# Nanobody design against a DUF5655 domain-containing protein from Bacteroidota

Target sequence: MWTCSYCNTDFVKDNQKHSCNERTMVDHFKGKSATTITLYKHFIAELKKIGEFQIHPTKTFIMFSAGKNFAWVHRLGKDYVDITFYFDEAHEDNLCFYKIARVPGSTQHNHYFRMMANEDVNEEVKKFMKMAMDRVVQ

Starting nanobody, numbered sequentially along the chain: QVQLVESGGGLVQVGGSLRLSCVVSGSEVIIPPTGWYRQAPGKRREMVADIIGAGRLKYAGSVKGRFTISRDNAKKTSYLQMNNVKPEDTGVYYCRLQLDDDYWGQGTQVTVSS

A model of the two together, with the target as the first chain:
């Protein structure tokens, strides 16, 4: 059993050829510090402990889905990673979000988290990671 | 449309206390500013206190143990409690909200007198 490090999809054969937007992911990482990439990888490792999901990079974002999108990286910065969680209500009683914004015309509330150290994926953040994934999982 | 308004500055005696407040307004902003900065005469603006990452508190070394940052998300307000103030705490204090752009208030003057 082999897991693609870019899209997080499991395959029977090692290095099995598949369409996973590897080039788009490489473009996202181009010019980013080792610290930023380490932060991203740590977030992915913690998210894997919560449940199964797929990684779908677009030109602008790195989307996380379990059937539907539940979170995404919206910015790989200088020694930080910005991640947005989608909820149908604002979770204003929190310590971890630097911004919460409602999408006009919808119930979607984007919750913005800036990861600056591995320890920022703490018990509160893990709770929201699980809530976001559970909202879309069958 | 985002506006930040500081208040609570003024004259305070050495060793005294002062509480600064910063309220944010704007239809899309649900949580308060996370940072306080200051600028003394002839000096660059410097970080005083910040809430970073998943809620970790960061203070300038010169204010640790004397100043406390806090916030009330429901009131969209950030606070800086300044205790045991010193003459070097004199300056204009700014709150900061980092969204896609940085937003700053106009500042509130704090003057520490002996």
């Amino acid at each position: 059993m082999w897991t693609c490090s870019y899209c997080n999809t499991d395959f029977v054969k090692d290095n099995q050829k598949h369409s996973c937007n590897e080039r788009t992911m490489v473009d996202h990482f181009k010019g980013k510090s080792a610290t930023t990439i380490t932060l991203y990888k740590h977030f992915i490792a913690e998210l894997k402990k919560i449940g199964e999901f797929q990684i779908h990079p677009t030109k602008t974002f790195i989307m996380f889905s379990a059937g539907k999108n539940f979170a995404w990286v919206h910015r790989l910065g200088k020694d930080y990673v910005d991640i947005t969680f989608y909820f149908d209500e604002a979770h204003e009683d929190n310590l971890c979000f630097y911004k919460i914004a409602r999408v006009p015309g919808s119930t979607q509330h984007n919750h913005y988290f800036r990861m600056m150290a591995n320890e920022d994926v703490n018990e509160e953040v893990k709770k929201f990671m699980k809530m976001a994934m559970d909202r879309v999982v069958q | 449309q985002v506006q930040l308004v500081e208040s609570g500055g003024g004259l305070v005696q050495v060793g005294g206390s002062l509480r600064l407040s910063c309220v944010v307004s704007g239809s899309e902003v649900i949580i308060p500013p996370t940072g306080w900065y200051r600028q003394a005469p002839g000096k660059r603006r410097e970080m005083v206190a910040d809430i970073i990452g998943a809620g970790r508190l960061k203070y300038a070394g010169s204010v640790k143990g004397r100043f406390t940052i806090s916030r009330d998300n429901a009131k969209k307000t950030s606070y800086l409690q300044m205790n045991n103030v010193k003459p070097e705490d004199t300056g204009v204090y700014y709150c900061r909200l980092q969204l896609d752009d940085d937003y700053w208030g106009q500042g509130t003057q704090v003057t520490v007198s002996s």

All structures and outcomes described here are computational predictions, and none has been measured experimentally.

## Step 1: L97F/L99G

Both changes fall in the binder's CDR3, where L97 has no stable contact and L99 rests against target K99. The variant outperforms the starting design in silico and becomes the baseline. Binder F97 now lies against target K99, while G99 only grazes target R75, Y98 and R114. The ring may take over the contact with the lysine's aliphatic stem while glycine relieves crowding, but this step cannot separate the two.

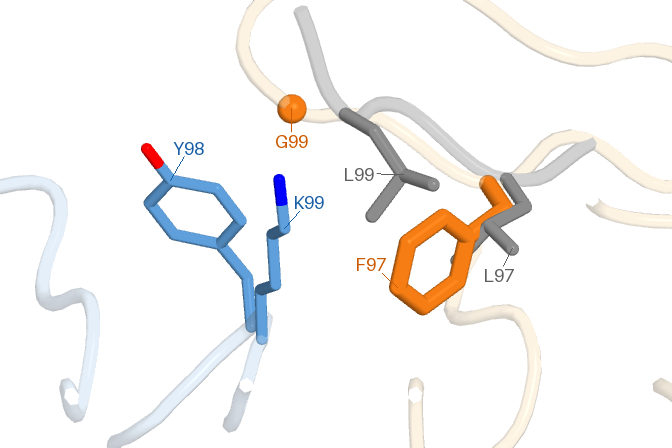
L97F/L99G near target Y98 and K99, with old side chains in gray, new ones in orange and target residues in blue. Each close-up shows one of several predicted models, with close polar atoms joined by dashes; some don't hold up in repeat predictions, and the text doesn't count them.

## Step 2: I30L/G53Y/F97Y

In the binder, CDR1 I30 contacts target E92 and I100, CDR2 G53 skims target C96, F113, R114, M116 and D120, and CDR3 F97 meets target K99. The variant underperforms the baseline by a wide margin and cannot be placed reliably on the target. Tyrosine may be too large for a glycine site so close to the surface, though the other changes could also be responsible.

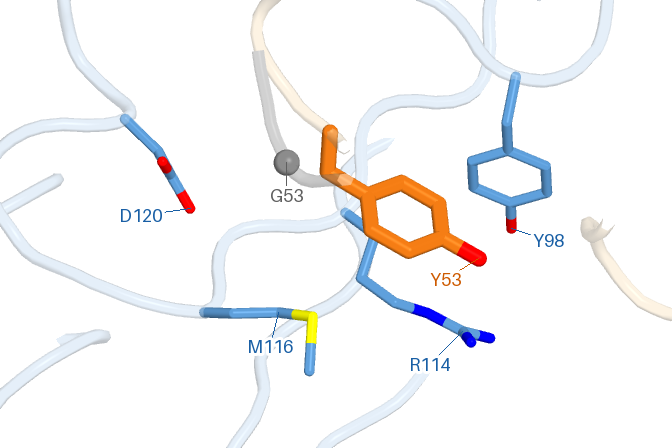
G53Y with target Y98, R114, M116 and D120.

## Step 3: V29L/G55Y

Binder V29, in CDR1, brushes target I100, and G55, in CDR2, makes a backbone-to-backbone hydrogen bond with target L95. This pair badly underperforms in silico, leaving the binding mode uncertain. Glycine allows backbone angles that tyrosine disfavors, so the CDR2 turn may be disrupted, but neither change is tested alone.

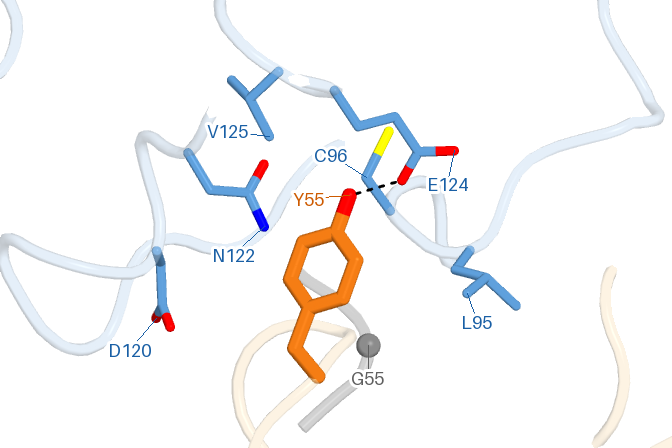
G55Y with target L95, C96, D120, N122, E124 and V125.

## Step 4: V29I/I31R/P32Y

All three changes are in CDR1. Binder V29 touches target I100 only lightly, I31 lies along target Y98, K99 and I100, and P32 has no persistent partner. The variant outperforms the baseline in silico and replaces it.

Binder I29 now contacts target K99 and A101, and R31 lies against target K99 despite their like charges. Binder Y32 meets target F97 and Y98, hydrogen bonds to the E92 backbone, and pairs its own backbone with that of Y98. Replacing proline frees a backbone NH, which plausibly helps CDR1 align with the target strand, although the gain belongs to the set.

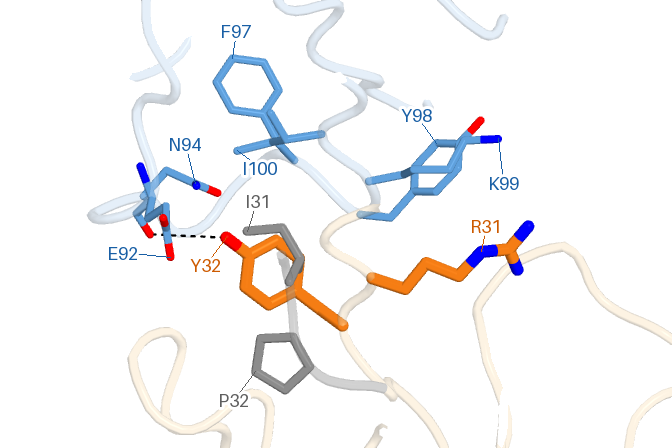
I31R/P32Y with target E92, N94, F97, Y98, K99 and I100.

## Step 5: R56F

Binder R56, in CDR2, forms a salt bridge with D120 on a target helix. With phenylalanine there, the design strongly underperforms in silico. F56 finds no lasting partner, and binder Y32 loses its contact with target F97. This acidic patch appears to need a positive partner, a role that a neutral ring cannot fill.

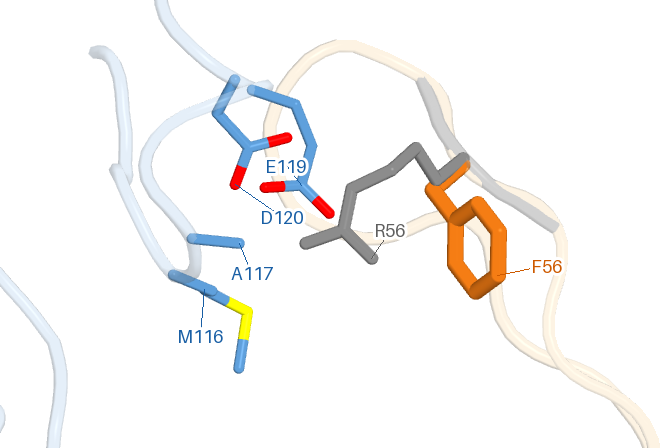
R56F with target M116, A117, E119 and D120.

## Step 6: R31S

Binder R31 lies against target K99, bringing positive charges close together. The serine variant underperforms the baseline in silico. S31 hardly reaches target Y98 and K99. Binder Y32 gains a hydrogen bond to target E92 but loses target F97, and framework R71 gains contact with target L95. Arginine's long side chain seems to be worth more than any repulsion it brings.

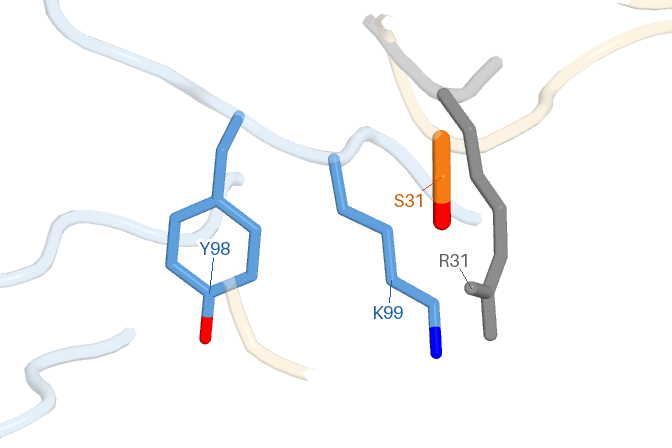
R31S with target Y98 and K99.

## Step 7: Y32I/I52D

Binder Y32 contacts target F97 and Y98 and hydrogen bonds to the backbones of E92 and Y98, while I52, in CDR2, rests on target M116. The variant underperforms severely in silico and yields no dependable complex. Losing the aromatic ring could be costly, as could putting a carboxylate beside methionine and near an acidic helix.

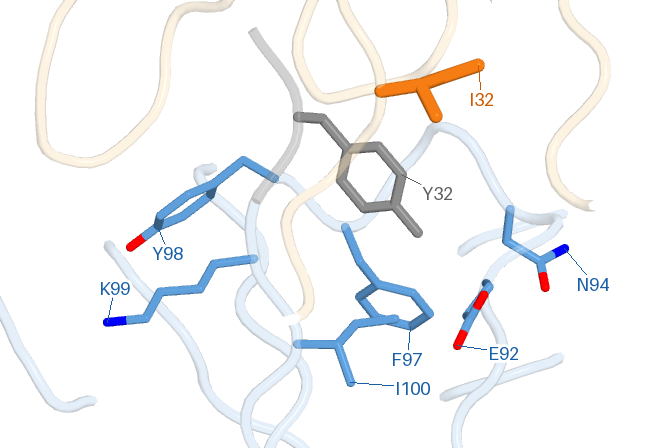
Y32I with target E92, N94, F97, Y98, K99 and I100.

## Step 8: A54P

Binder A54, in CDR2, sits against target D120 and hydrogen bonds to it through its backbone. The proline variant heavily underperforms the baseline in silico. P54 touches target C96, F113, D120 and V125, but the hydrogen bond is gone. Proline has no NH to donate and restricts the turn, and the added nonpolar contact apparently does not compensate.

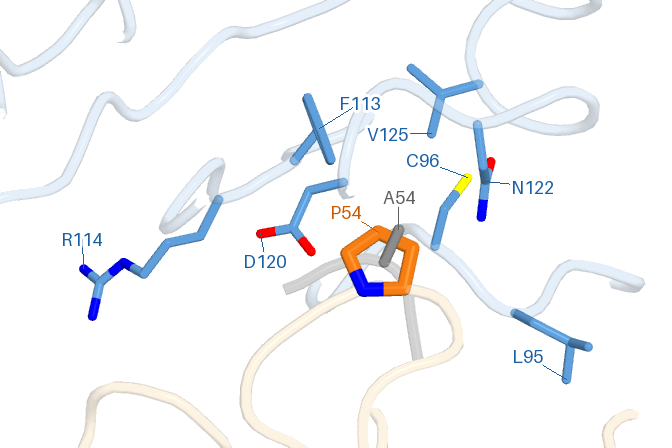
A54P with target L95, C96, F113, R114, D120, N122 and V125.

## Step 9: G55F/R56Y

In this baseline, binder G55 just grazes target L95, and R56 holds the salt bridge to target D120. The double change underperforms by a large margin in silico, with no trustworthy placement. It combines features of steps 3 and 5, a ring at the glycine and loss of the positive charge, and either might be enough.

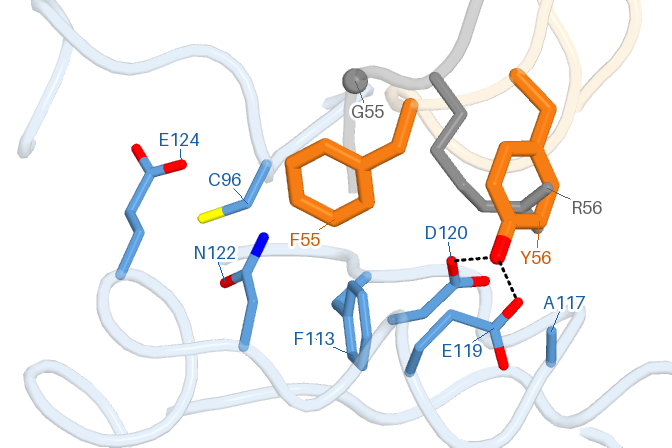
G55F/R56Y with target C96, F113, A117, E119, D120, N122 and E124.

## Step 10: I29D/Y32G/A54L

Binder I29 contacts target K99 and A101, Y32 spans target E92, F97 and Y98, and A54 hydrogen bonds to target D120. The variant greatly underperforms in silico, and its position on the target is unresolved. CDR1 gives up hydrophobic surface while CDR2 gains bulk, so the cause cannot be narrowed to one site.

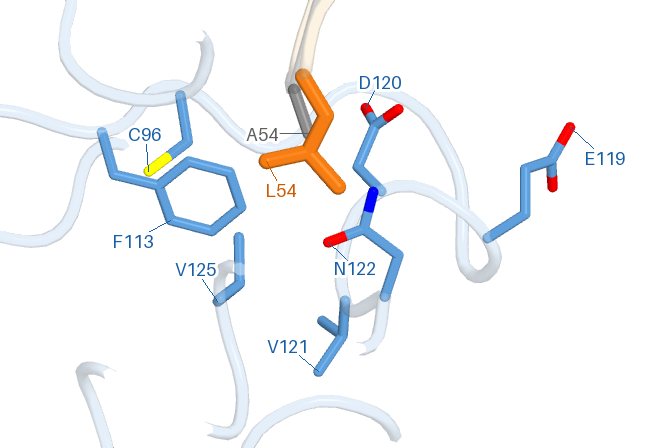
A54L with target C96, F113, E119, D120, V121, N122 and V125.

## Step 11: Y32F

This change removes the hydroxyl from binder Y32, a residue that contacts target F97 and Y98 and hydrogen bonds to the E92 and Y98 backbones. The variant outperforms the baseline in silico and is carried forward.

F32 keeps only the contact with target Y98, and CDR1 rearranges. Binder R31 now hydrogen bonds to the target E92 backbone. Binder I29 takes over from I30 the contact and backbone pairing with target I100, and I30 also leaves target E92. The hydroxyl is evidently dispensable, and removing it may let the loop settle more favorably along the strand.

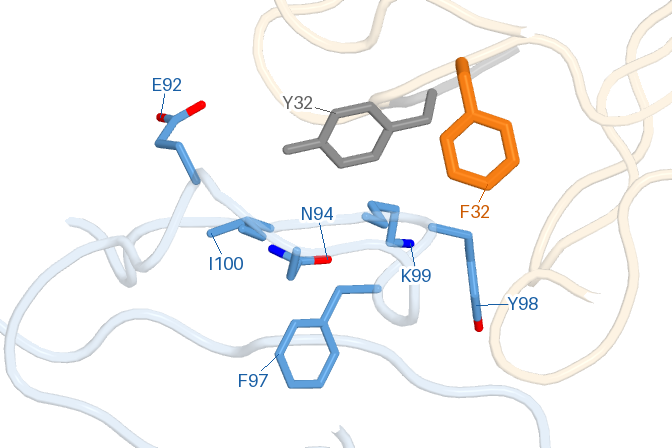
Y32F with target E92, N94, F97, Y98, K99 and I100.

## Step 12: I52F/A54G/Q98L

Binder I52 rests on target M116, A54 touches and hydrogen bonds to target D120, and Q98, in CDR3, brushes target R114. Together the changes sharply underperform the baseline in silico.

Binder F52 still meets target M116 and L98 gains target Y98 and R114, but the G54 backbone bonds to target N122 instead of D120. CDR1 slips back, with I30 replacing I29 at target I100 and R31 losing the target E92 backbone. These shifts may outweigh the new contacts, though their source is not isolated.

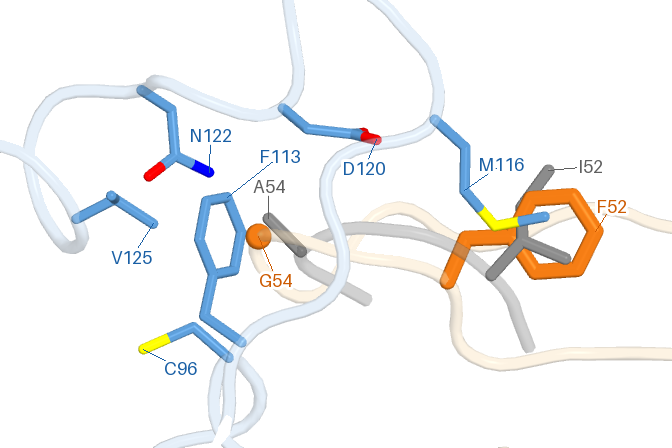
I52F/A54G with target C96, F113, M116, D120, N122 and V125.

## Step 13: A54P

Proline is tried again, now with F32 in the binder, where A54 still touches and hydrogen bonds to target D120. The variant again underperforms drastically in silico, this time without a credible docked arrangement. A similar result on both backgrounds suggests a local need for the backbone NH or for a turn that proline cannot adopt.

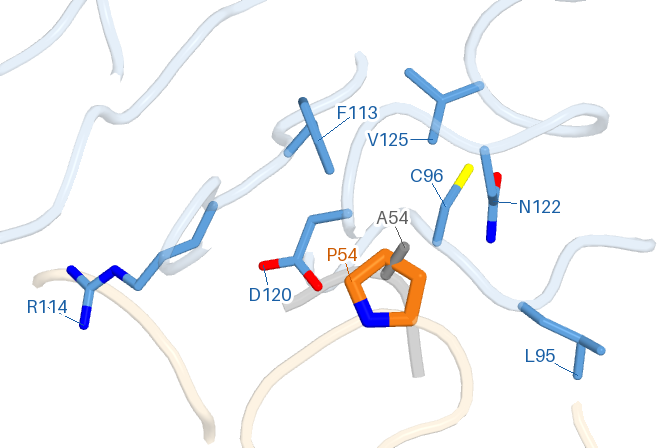
A54P with target L95, C96, F113, R114, D120, N122 and V125.

## Step 14: G99L

Binder G99 now makes a backbone hydrogen bond to target R114, and this change restores the starting leucine. The result underperforms the baseline by a wide margin in silico. L99 contacts target Y98 but loses the R114 bond, and CDR1 slips back as in step 12. Glycine probably lets CDR3 approach closely without displacing CDR1, which supports a role for L99G in step 1.

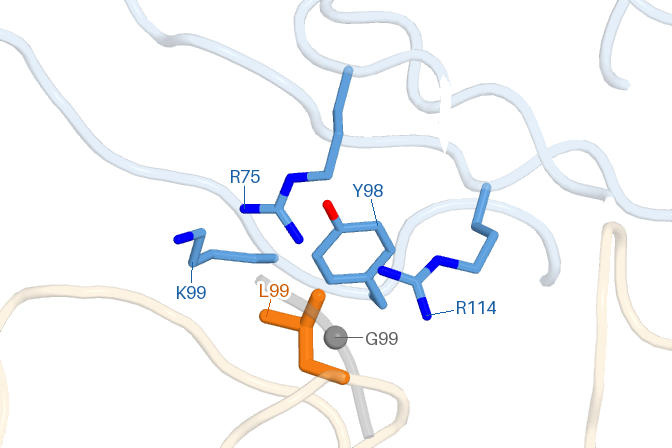
G99L with target R75, Y98, K99 and R114.

## Step 15: R31I/A54L

Binder R31 now hydrogen bonds to target N94 and to the backbones of E92, F97 and Y98, and lies against E92, Y98, K99 and I100. Binder A54 engages target D120. The pair substantially underperforms in silico, and no reliable complex emerges. Isoleucine cannot reproduce arginine's side-chain hydrogen bonds, and leucine may crowd the CDR2 turn, so both are plausible causes.

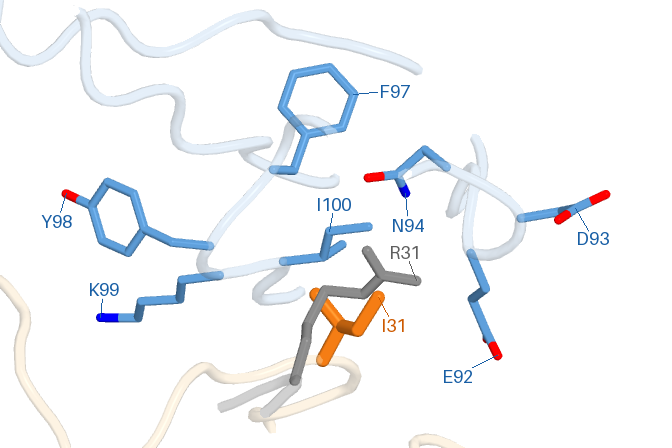
R31I with target E92, D93, N94, F97, Y98, K99 and I100.

## Step 16: R31Q/G99D

Binder R31 bridges the target's E92 loop and Y98 strand, while G99 bonds to target R114. The variant underperforms the baseline in silico.

Binder Q31 retains only target K99, while D99 contacts target Y98 and forms a salt bridge with K99. Binder I30 again replaces I29 at target I100, F32 gains backbone pairing with target Y98, and R71 loses its bond to the target L95 backbone. The new salt bridge seems insufficient to replace what arginine and glycine provide.

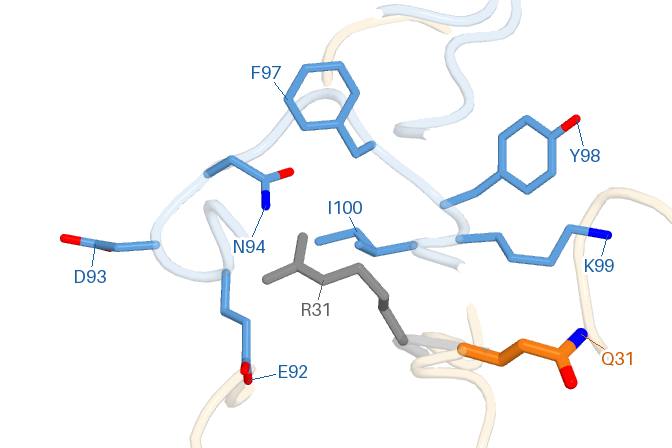
R31Q with target E92, D93, N94, F97, Y98, K99 and I100.

## Step 17: I29W/D100Y

Binder I29 contacts target K99, I100 and A101 and pairs with the I100 backbone. Binder D100, in CDR3, hydrogen bonds to target H74, Y98 and, through its backbone, R75. It also forms a salt bridge with target K99, despite lying near the acidic D82. In silico, the variant underperforms by a great deal.

Binder W29 keeps only target K99, Y100 merely grazes target R75, and R31 loses part of its hold on target E92, Y98 and K99. Both rings appear poorly suited to their sites, although their individual costs are unknown.

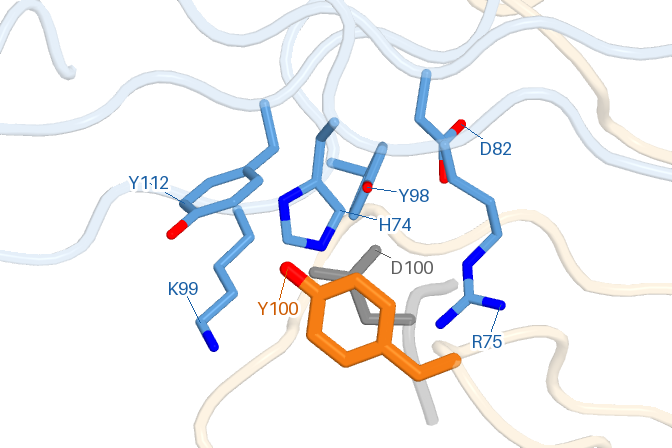
D100Y with target H74, R75, D82, Y98, K99 and Y112.

## Step 18: I29V/R31I/G99L

These changes restore starting residues at binder I29, which pairs with target I100, R31, which bridges target E92 and Y98, and G99, which bonds to target R114. The variant underperforms the baseline severely in silico.

Binder V29 keeps target K99 and A101 but cedes I100 to binder I30. Binder I31 scarcely touches the strand, and L99 rests on target K99. Losses spread to the binder's R71 bond with target L95, F97 contact with target Y98, and D100 bond with target H74. This suggests that the loops position one another.

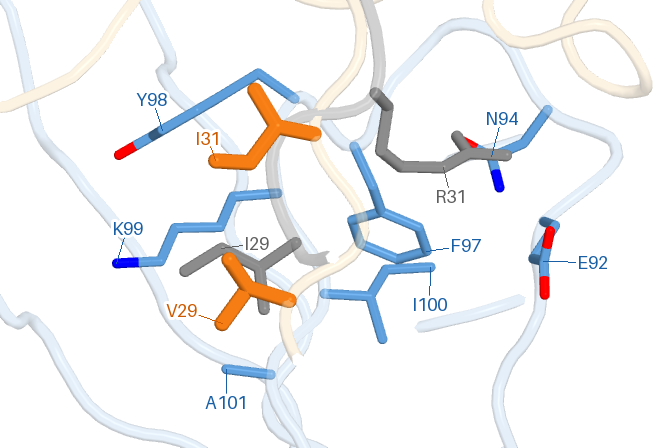
I29V/R31I with target E92, N94, F97, Y98, K99, I100 and A101.

## The final design and what the predictions favor

The best design comes from step 11 and carries V29I/I31R/P32F/L97F/L99G. It far outperforms the starting nanobody in silico, with a confidently modelled interface.

Final sequence: QVQLVESGGGLVQVGGSLRLSCVVSGSEIIRFPTGWYRQAPGKRREMVADIIGAGRLKYAGSVKGRFTISRDNAKKTSYLQMNNVKPEDTGVYYCRFQGDDDYWGQGTQVTVSS

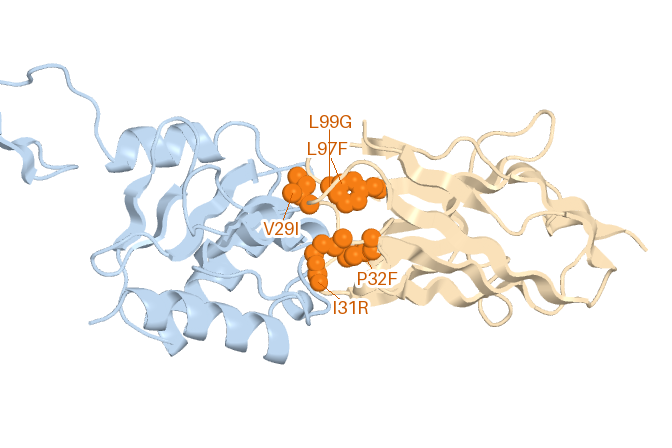
The whole final complex, with the target in pale blue, the binder in pale orange and side chains that differ from the start as orange spheres.

The predictions favor a binder whose CDR1 pairs with the target strand from Y98 to A101. Isoleucine suits binder position 29, and a long hydrogen-bond donor, arginine, suits 31, where it reaches target E92 and N94. Phenylalanines at binder 32 and 97 meet target Y98. In CDR3, glycine at 99 allows a backbone bond to target R114, and aspartate at 100 engages target H74, Y98 and K99, although its contribution is never isolated.

In CDR2, the predictions favor hydrophobic I52 against target M116, small A54 with its backbone free to bond to target D120, and positive R56 facing target E119 and D120. Framework R71 and N73 add hydrogen bonds to the backbones of target L95 and N94, but are never varied.

The clearest things to avoid in the binder are proline at 54, phenylalanine in place of R56, serine at 31 and leucine at 99, each of which underperforms as a single change. Aromatic residues at binder 53, 55 or 100 also accompany large predicted losses, though only in combination with other changes.